Reading a Nanobody Interface on the KfrA N-Terminal Domain

The surface in question is helical and crowded with charge. Arginines and glutamates stand around a smaller greasy patch, and a nanobody lies across them, using all three of its CDR loops. The target is the N-terminal DNA-binding domain of KfrA, a bacterial protein.

Target, KfrA N-terminal domain: MSAVSLCKGYARRLVDAEVRKTGRPVKDCIGAVARRLREPHGSILALLYREPKDVRSRLAAVLAEEVERTVRAEIAGLENELLAVRHGVVRRDAREMAEIEAGIQGLKARLRPSAQRGGAA
Starting nanobody: DVQLVESGGGLVQPGGSLRLSCAASGRTFSRYIMGWFRQAPGKEREFVVAIDERGNTIDAVSLEGRFTISRDNAKNTVYLQINSLRPEDTAVYYCASTRGLLFIFIDEPSDYNYWGQGTLVTVSS

Here is the predicted structure of the unmutated complex.
């Protein structure tokens, strides 16, 4: 997978996550993501809708860093859900608990170098 | 036991529309993300669209809004409306569900815990 293809995927995920979090139009979410990464709006737009020949190293680095931060936040959220179950705040059956644990392990695997990430399951 | 069963696939003409259904059993999925994936012959399974527990939808940008997902939690069923069908939409369409991701990896098949058997959509001209 090329660096451009990888960065396109990262940009799309961050924008889609912003849409999911805020419920706002895609155009607004592109701007929000670009502002958070301190990147020009046009840089994010180009990754989503065009096929640039390369990606500047700063843009690639900030995209990868932000995705990693988001993955770590999701892991923490799932771990807090397990804690809430242990303390009786939330009820879950054994199958649901196994799903949460598998989700944590899957997300932790994403924090490894891209060369070690497996293909589709 | 948990099952997802797709239906509604078939042969359609280009420019037409089709609605797929995914009925879930064995568990209520109102707190789950539900997604549609597709796999064309000789290609990898690709993300189409997903809907979260609050009703927010996320679609593949390349599909230009032609694919609309909805859910009916009372019936434990998810729908995929496909408009302006093109020959490249020919694929097996899969319903899937996951609980573990809220933000970033909604388009990764390995993150989905439950999968249907698929329903074939053929667009011929």

All structures and binding outcomes here are computed predictions; nothing has been measured in the laboratory.

In the starting model, CDR2 gathers around target Arg20. CDR1 faces target Arg95, Glu96 and Glu99. The long CDR3 reaches Arg13, Ala17, Val67, Thr70 and Val71, with Arg110 near its far end. Each variant below changes several residues at once, so its outcome belongs to the set and not to any one mutation.

1. Q: What happens when D52L and D59R in CDR2 are combined with D111E in CDR3? Binder Asp52 packs against target Arg20 and forms a salt bridge with it, Asp111 pairs with target Arg110, and Asp59 has no steady contact.
A: The variant is predicted to be deleterious, so the start remains the best design so far. The model gives no reliable placement for the new side chains. A likely factor is charge: leucine cannot replace the salt bridge that Asp52 offers Arg20.

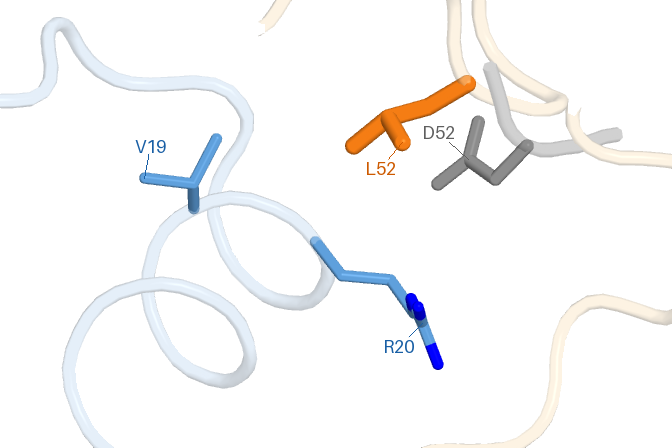
Close-up of D52L, with the old binder side chain gray, the new one orange, and target residues Val19 and Arg20 blue. The close-ups each come from a single predicted structure, whose polar contacts are dashed; a bond that most other predictions lack is treated as absent in the text.

2. Q: How does CDR3 respond to I104Y, D107A and Y114D? Ile104 packs on target Arg13, Val67 and Thr70. Asp107 bridges target Arg12 and Arg13, while Tyr114 hydrogen-bonds to target Glu99 and packs on it.
A: Predicted affinity decreases, and the variant is set aside. Its pose is too uncertain to read new contacts. Asp114 would bring a negative charge towards the negative Glu99, which may be part of the trouble.

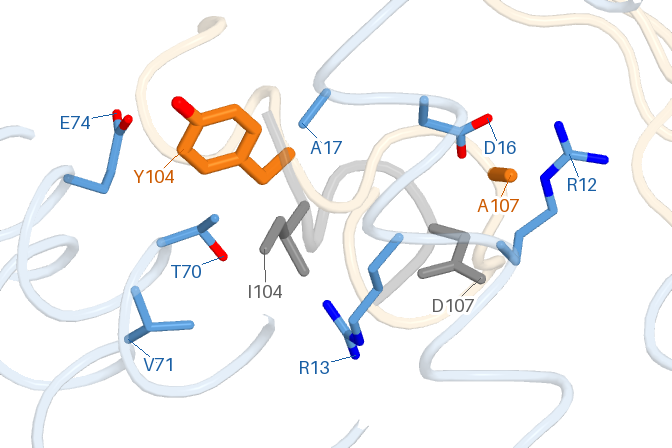
Close-up of I104Y and D107A near target residues Arg12, Arg13, Asp16, Ala17, Thr70, Val71 and Glu74.

3. Q: Can the binder trade charge for bulk through R31L in CDR1 and D52Y in CDR2? Arg31 forms a salt bridge with target Glu96, though it also sits near the like-charged Arg92. Asp52 again serves target Arg20.
A: The pair is predicted to destabilize the complex, and the best design so far is unchanged. No dependable pose shows where the new residues go. Both mutations remove a charge that had an opposite partner, which plausibly costs more than the added bulk returns.

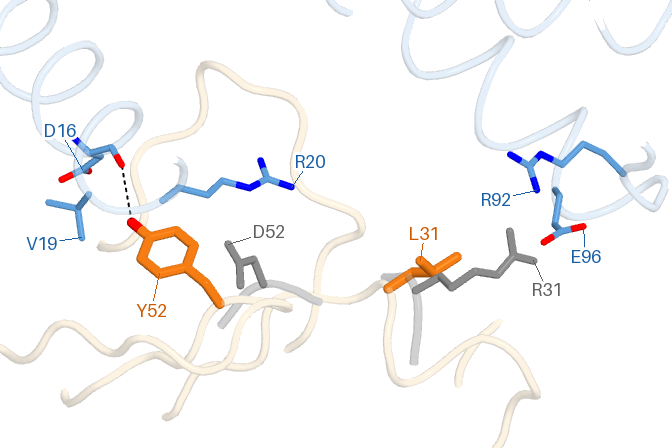
Close-up of D52Y and R31L near target residues Asp16, Val19, Arg20, Arg92 and Glu96.

4. Q: What do I58T in CDR2 and E108I in CDR3 do? Ile58 packs on target Asp16 and Arg20, whereas Glu108 only grazes target Arg110.
A: Computed binding goes down, and neither mutation is kept. The new contacts cannot be read with confidence. Threonine is smaller and more polar than isoleucine, so weaker packing at position 58 is a reasonable suspicion.

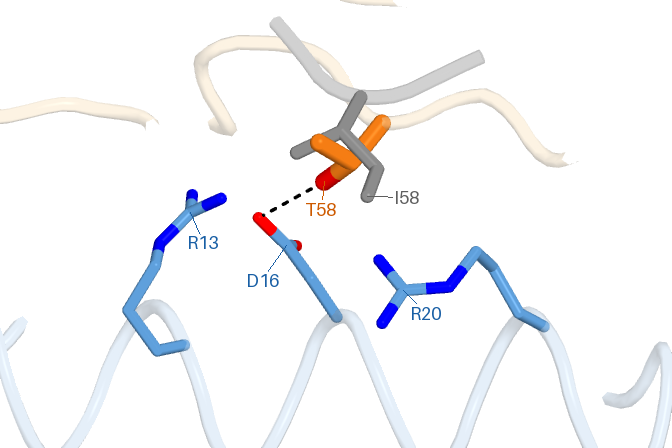
Close-up of I58T near target residues Arg13, Asp16 and Arg20.

5. Q: Suppose R31N in CDR1 joins I104F and P109E in CDR3. Arg31 pairs with target Glu96, Ile104 packs on target Arg13, Val67 and Thr70, and Pro109 has no steady contact. What follows?
A: This variant, too, is predicted to be deleterious and is not carried forward. The model does not settle on a pose. Asparagine is neutral and cannot keep the salt bridge to Glu96, which may explain part of the loss.

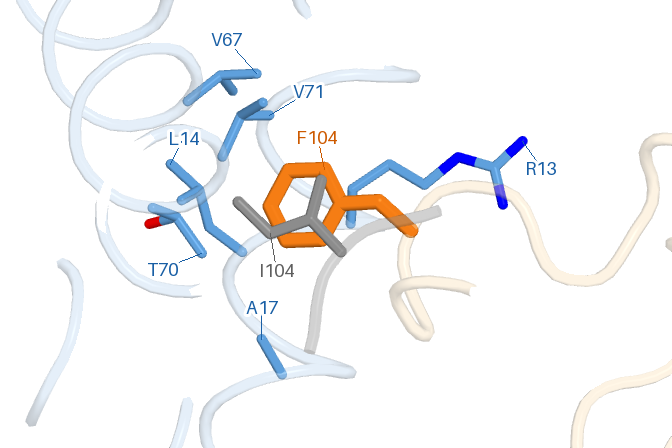
Close-up of I104F near target residues Arg13, Leu14, Ala17, Val67, Thr70 and Val71.

6. Q: What if R31N is tried with two CDR2 mutations, E53W and T57L? Arg31 holds target Glu96, Glu53 forms a salt bridge with target Arg20, and Thr57 lies only lightly against target Val19.
A: Predicted affinity falls, leaving the best design so far in place. The modelled interface is too unsure to interpret in detail. Tryptophan is large but uncharged, so it probably cannot make up for the lost pairing with Arg20.

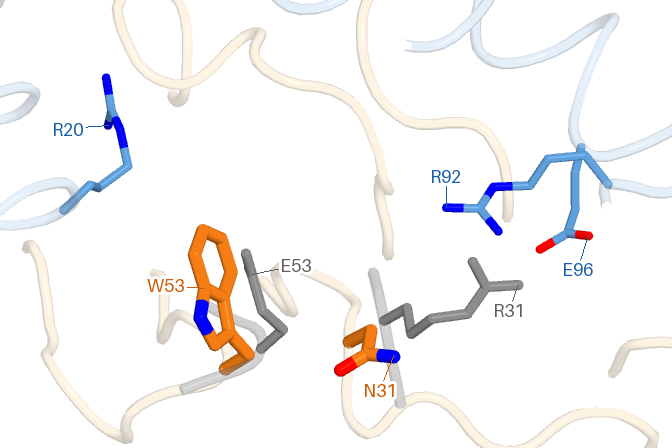
Close-up of R31N and E53W near target residues Arg20, Arg92 and Glu96.

7. Q: How much do two aromatic residues matter when Y32F in CDR1 meets F105H in CDR3? Tyr32 hydrogen-bonds to target Glu99 and packs on it; Phe105 packs on target Arg13, Val71 and Arg110.
A: The complex is predicted to be destabilized, and the variant is dropped. Again there is no trustworthy pose. Phenylalanine keeps the ring at position 32 but lacks the hydroxyl, so the hydrogen bond to Glu99 is no longer available.

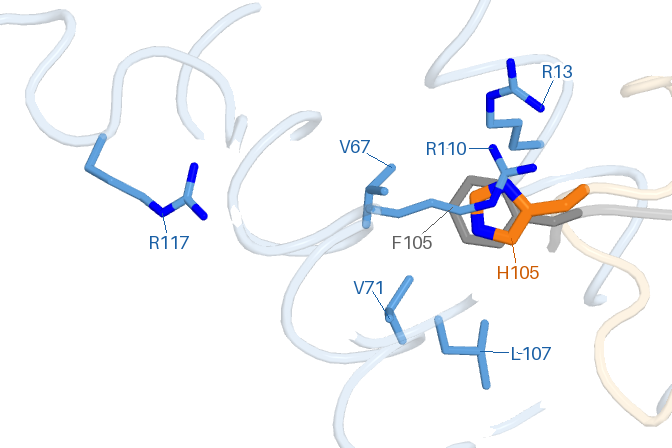
Close-up of F105H near target residues Arg13, Val67, Val71, Leu107, Arg110 and Arg117.

8. Q: Could other chemistry serve at the same places, as in Y32K in CDR1 and N56Y in CDR2? Tyr32 bonds to and packs on target Glu99. Asn56 packs on target Arg20, and its side chain hydrogen-bonds to that residue's backbone.
A: The change is predicted to be neutral, so the best design so far is retained. Lys32 now forms a salt bridge with Glu99, and Tyr56 packs on target Val19 and Arg20. Elsewhere, binder Arg99 gains packing on target Ile100 but loses its salt bridge to Glu96. Gains and losses seem to balance.

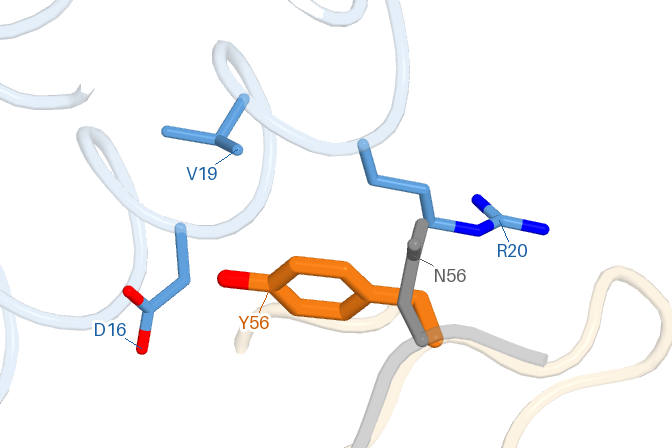
Close-up of N56Y, with the old binder laid onto the new pose, near target residues Asp16, Val19 and Arg20.

9. Q: Does keeping the charge suffice when R54H in CDR2 is joined by R99K and D111E in CDR3? Arg54's side chain hydrogen-bonds to the backbone of target Arg20. Arg99 bridges target Glu81 and Glu96, and Asp111 pairs with target Arg110.
A: Computed binding drops, and the mutations are discarded. No secure pose emerges. Lysine and glutamate preserve the charges at 99 and 111, so lost charge there is not the explanation; side-chain size and shape may matter, but the contacts cannot show it.

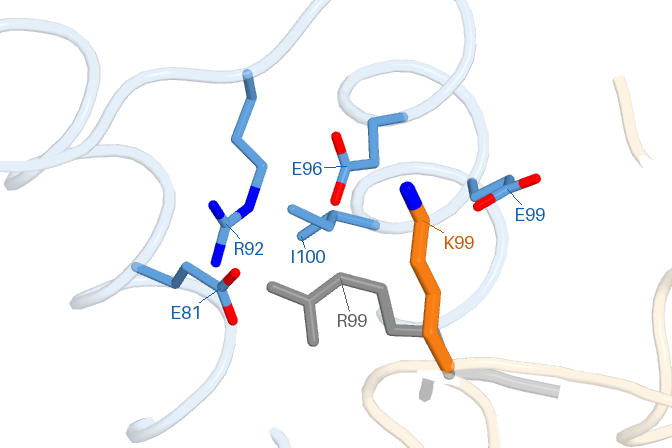
Close-up of R99K, with the variant laid onto the earlier design's pose, near target residues Glu81, Arg92, Glu96, Glu99 and Ile100.

10. Q: What becomes of the arginine contacts under N56D in CDR2 and D107L in CDR3? Asn56 packs on target Arg20 and bonds to its backbone, while Asp107 bridges target Arg12 and Arg13.
A: The variant is predicted to be deleterious, and the best design so far stands. Its new contacts remain unresolved. Leucine cannot form the salt bridges that Asp107 makes, which is a plausible contributor.

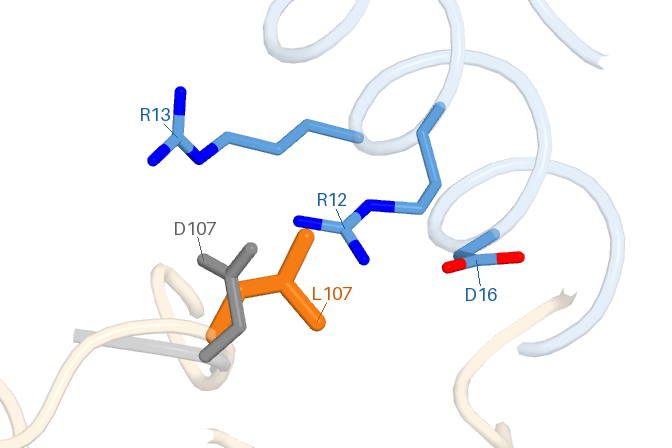
Close-up of D107L, with the variant laid onto the earlier design's pose, near target residues Arg12, Arg13 and Asp16.

11. Q: What do three small adjustments in CDR3 do: G100A, L102T and I104L? Gly100 lightly touches target Glu74, Leu78 and Leu107. Leu102 packs on target Arg20, and Ile104 on target Arg13, Val67 and Thr70.
A: Predicted affinity increases by a large margin, and this becomes the best design so far. Leu104 packs on Arg13, Thr70 and Val71, and its backbone hydrogen-bonds to Arg13. Thr102 packs on Glu74, and Ala100 lightly touches Arg20. Unchanged Leu101 gains target Leu78, and Phe105 gains Leu107. Better nonpolar packing around the loop is the likely theme.

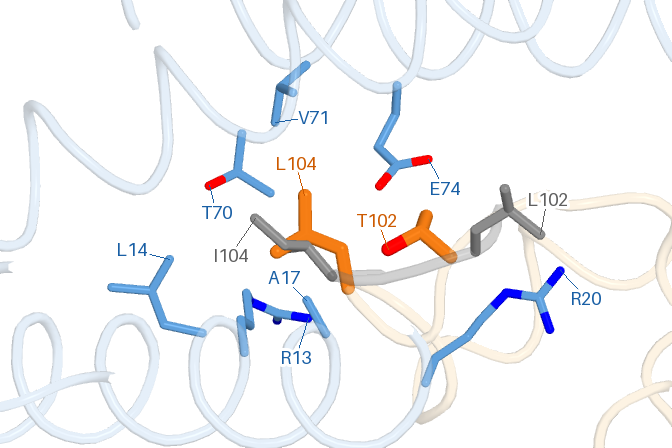
Close-up of I104L and L102T near target residues Arg13, Leu14, Ala17, Arg20, Thr70, Val71 and Glu74.

12. Q: Can mutations away from the main contacts matter? T28S is in CDR1, T57A in CDR2 and T98K in CDR3. Thr28 and Thr98 have no steady target contact, and Thr57 only brushes target Val19.
A: The set is predicted to be beneficial and is carried forward as the new best. The three new residues touch the target no more than the old ones did. Around them, Ile58 gains Val19, Arg99 pairs with Glu99, and Ala100's backbone hydrogen-bonds to Arg20, while Arg99 loses Glu81 and Asp52 loses its packing on Arg20. The contacts do not say which mutation drives these shifts.

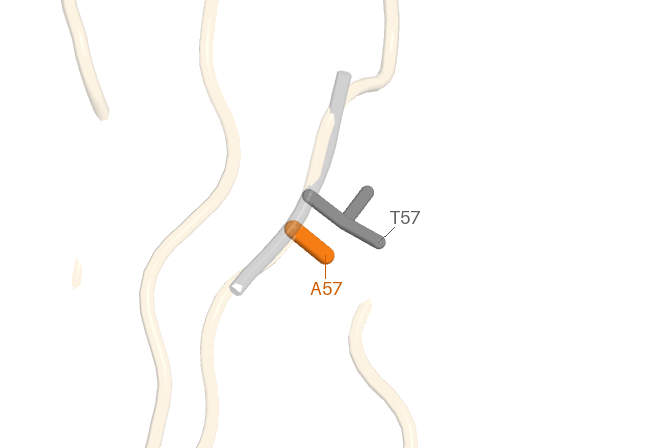
Close-up of T57A, where no target residue lies close enough to be drawn.

13. Q: How do Y32Q in CDR1 and A100P and D111R in CDR3 fare together? Tyr32 hydrogen-bonds to and packs on target Glu99, Ala100's backbone bonds to target Arg20, and Asp111 pairs with target Arg110.
A: The combination is predicted to destabilize the complex, so it is not adopted. Gln32 finds no steady contact, Pro100 keeps the backbone hydrogen bond, and Arg111 packs on target Leu107. Arg31 also loses its salt bridge to Glu96. Placing Arg111 near the like-charged Arg110 is probably unfavorable.

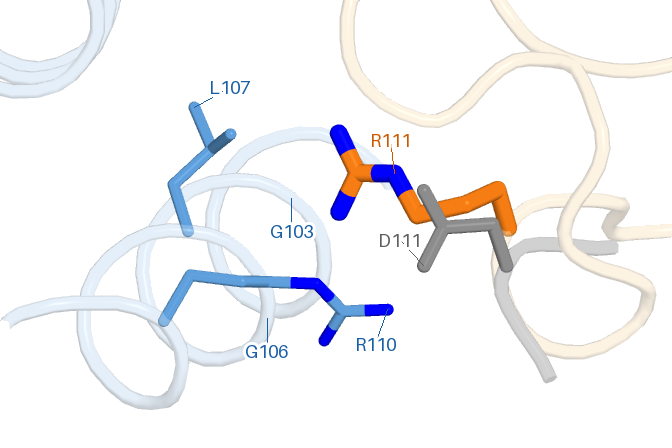
Close-up of D111R near target residues Gly103, Gly106, Leu107 and Arg110.

14. Q: What if CDR3 becomes more polar and aromatic through L101Y, L104Y and D107Q? Leu101 packs on target Leu78 and Ile100. Leu104 now packs on target Arg13, Ala17, Thr70, Val71, Glu74 and Leu107, and Asp107 pairs with Arg13.
A: Computed binding falls sharply, and the best design so far is untouched. Tyr101 keeps Ile100 but not Leu78. Tyr104 has only light contacts, and Gln107 packs on Arg12 and Asp16, with a hydrogen bond to Asp16. The larger, more polar tyrosine probably suits the nonpolar patch at 104 poorly.

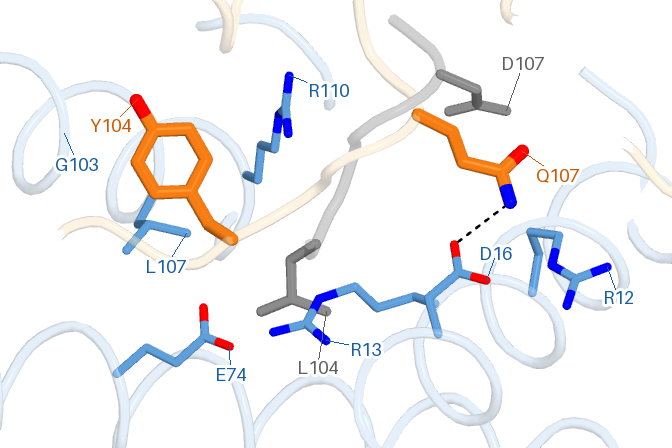
Close-up of L104Y and D107Q near target residues Arg12, Arg13, Asp16, Glu74, Gly103, Leu107 and Arg110.

15. Q: Can CDR3 give up two acids, with E108Y and D111S? Glu108 forms salt bridges with target Arg13 and Arg110, and Asp111 forms another with Arg110.
A: The variant is predicted to stabilize the complex, and it replaces the previous best. Tyr108 packs on Arg110, Ser111 touches it lightly, and unchanged Ser110 gains a hydrogen bond to it. Tyrosine's aromatic ring can pack well against an arginine side chain, which may compensate for the lost salt bridges.

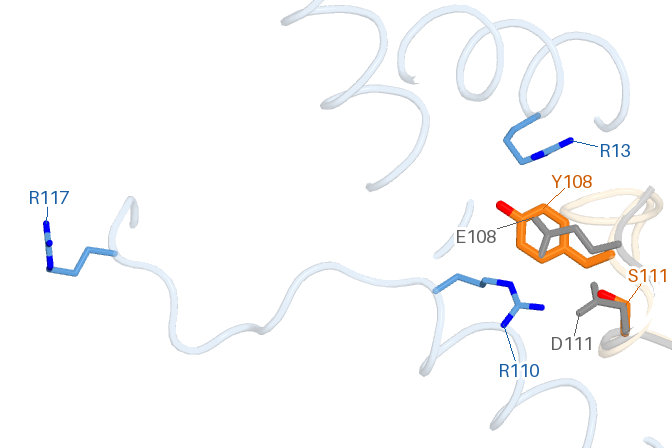
Close-up of E108Y and D111S near target residues Arg13, Arg110 and Arg117.

The last variant is the best design overall, predicted to bind far better than the start. It carries T28S, T57A, T98K, G100A, L102T, I104L, E108Y and D111S.

Final nanobody: DVQLVESGGGLVQPGGSLRLSCAASGRSFSRYIMGWFRQAPGKEREFVVAIDERGNAIDAVSLEGRFTISRDNAKNTVYLQINSLRPEDTAVYYCASKRALTFLFIDYPSSYNYWGQGTLVTVSS

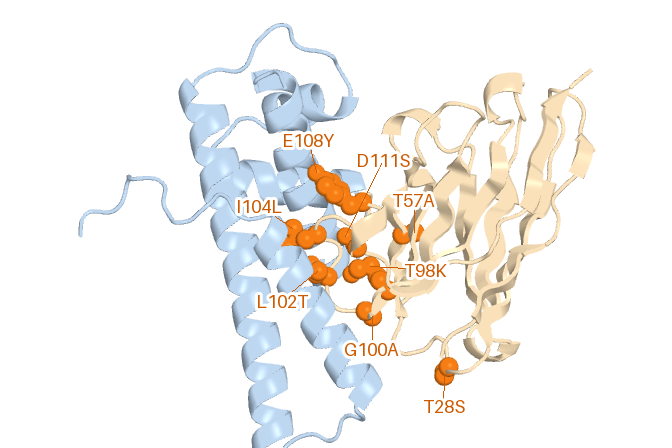
The whole final complex, with the target pale blue, the binder pale orange, and side chains that differ from the start shown as orange spheres.

What does this target want from a binder? The predictions favor acids at 52 and 53 facing target Arg20, and an arginine at 31 facing Glu96; every variant that removes one of these charges does worse, though always alongside other mutations. At 32, tyrosine serves Glu99 well. Lysine appears in a neutral variant, while phenylalanine and glutamine appear in losing ones.

In CDR3, position 104 wants a compact nonpolar side chain, with leucine favored; tyrosine and phenylalanine there occur only in losing variants. Phe105 and Leu101 support the same greasy patch. Asp107 is best left acidic near Arg13, since alanine, leucine and glutamine all accompany losses. Position 108 favors tyrosine against Arg110, whereas isoleucine appears in a losing set. Position 111 teaches caution: glutamate and arginine accompany losses, yet serine succeeds beside Tyr108, so an acid there is not essential. Overall, the predictions advise matching the charged rim with opposite charges, filling the nonpolar patch without excess bulk, and avoiding like charges face to face.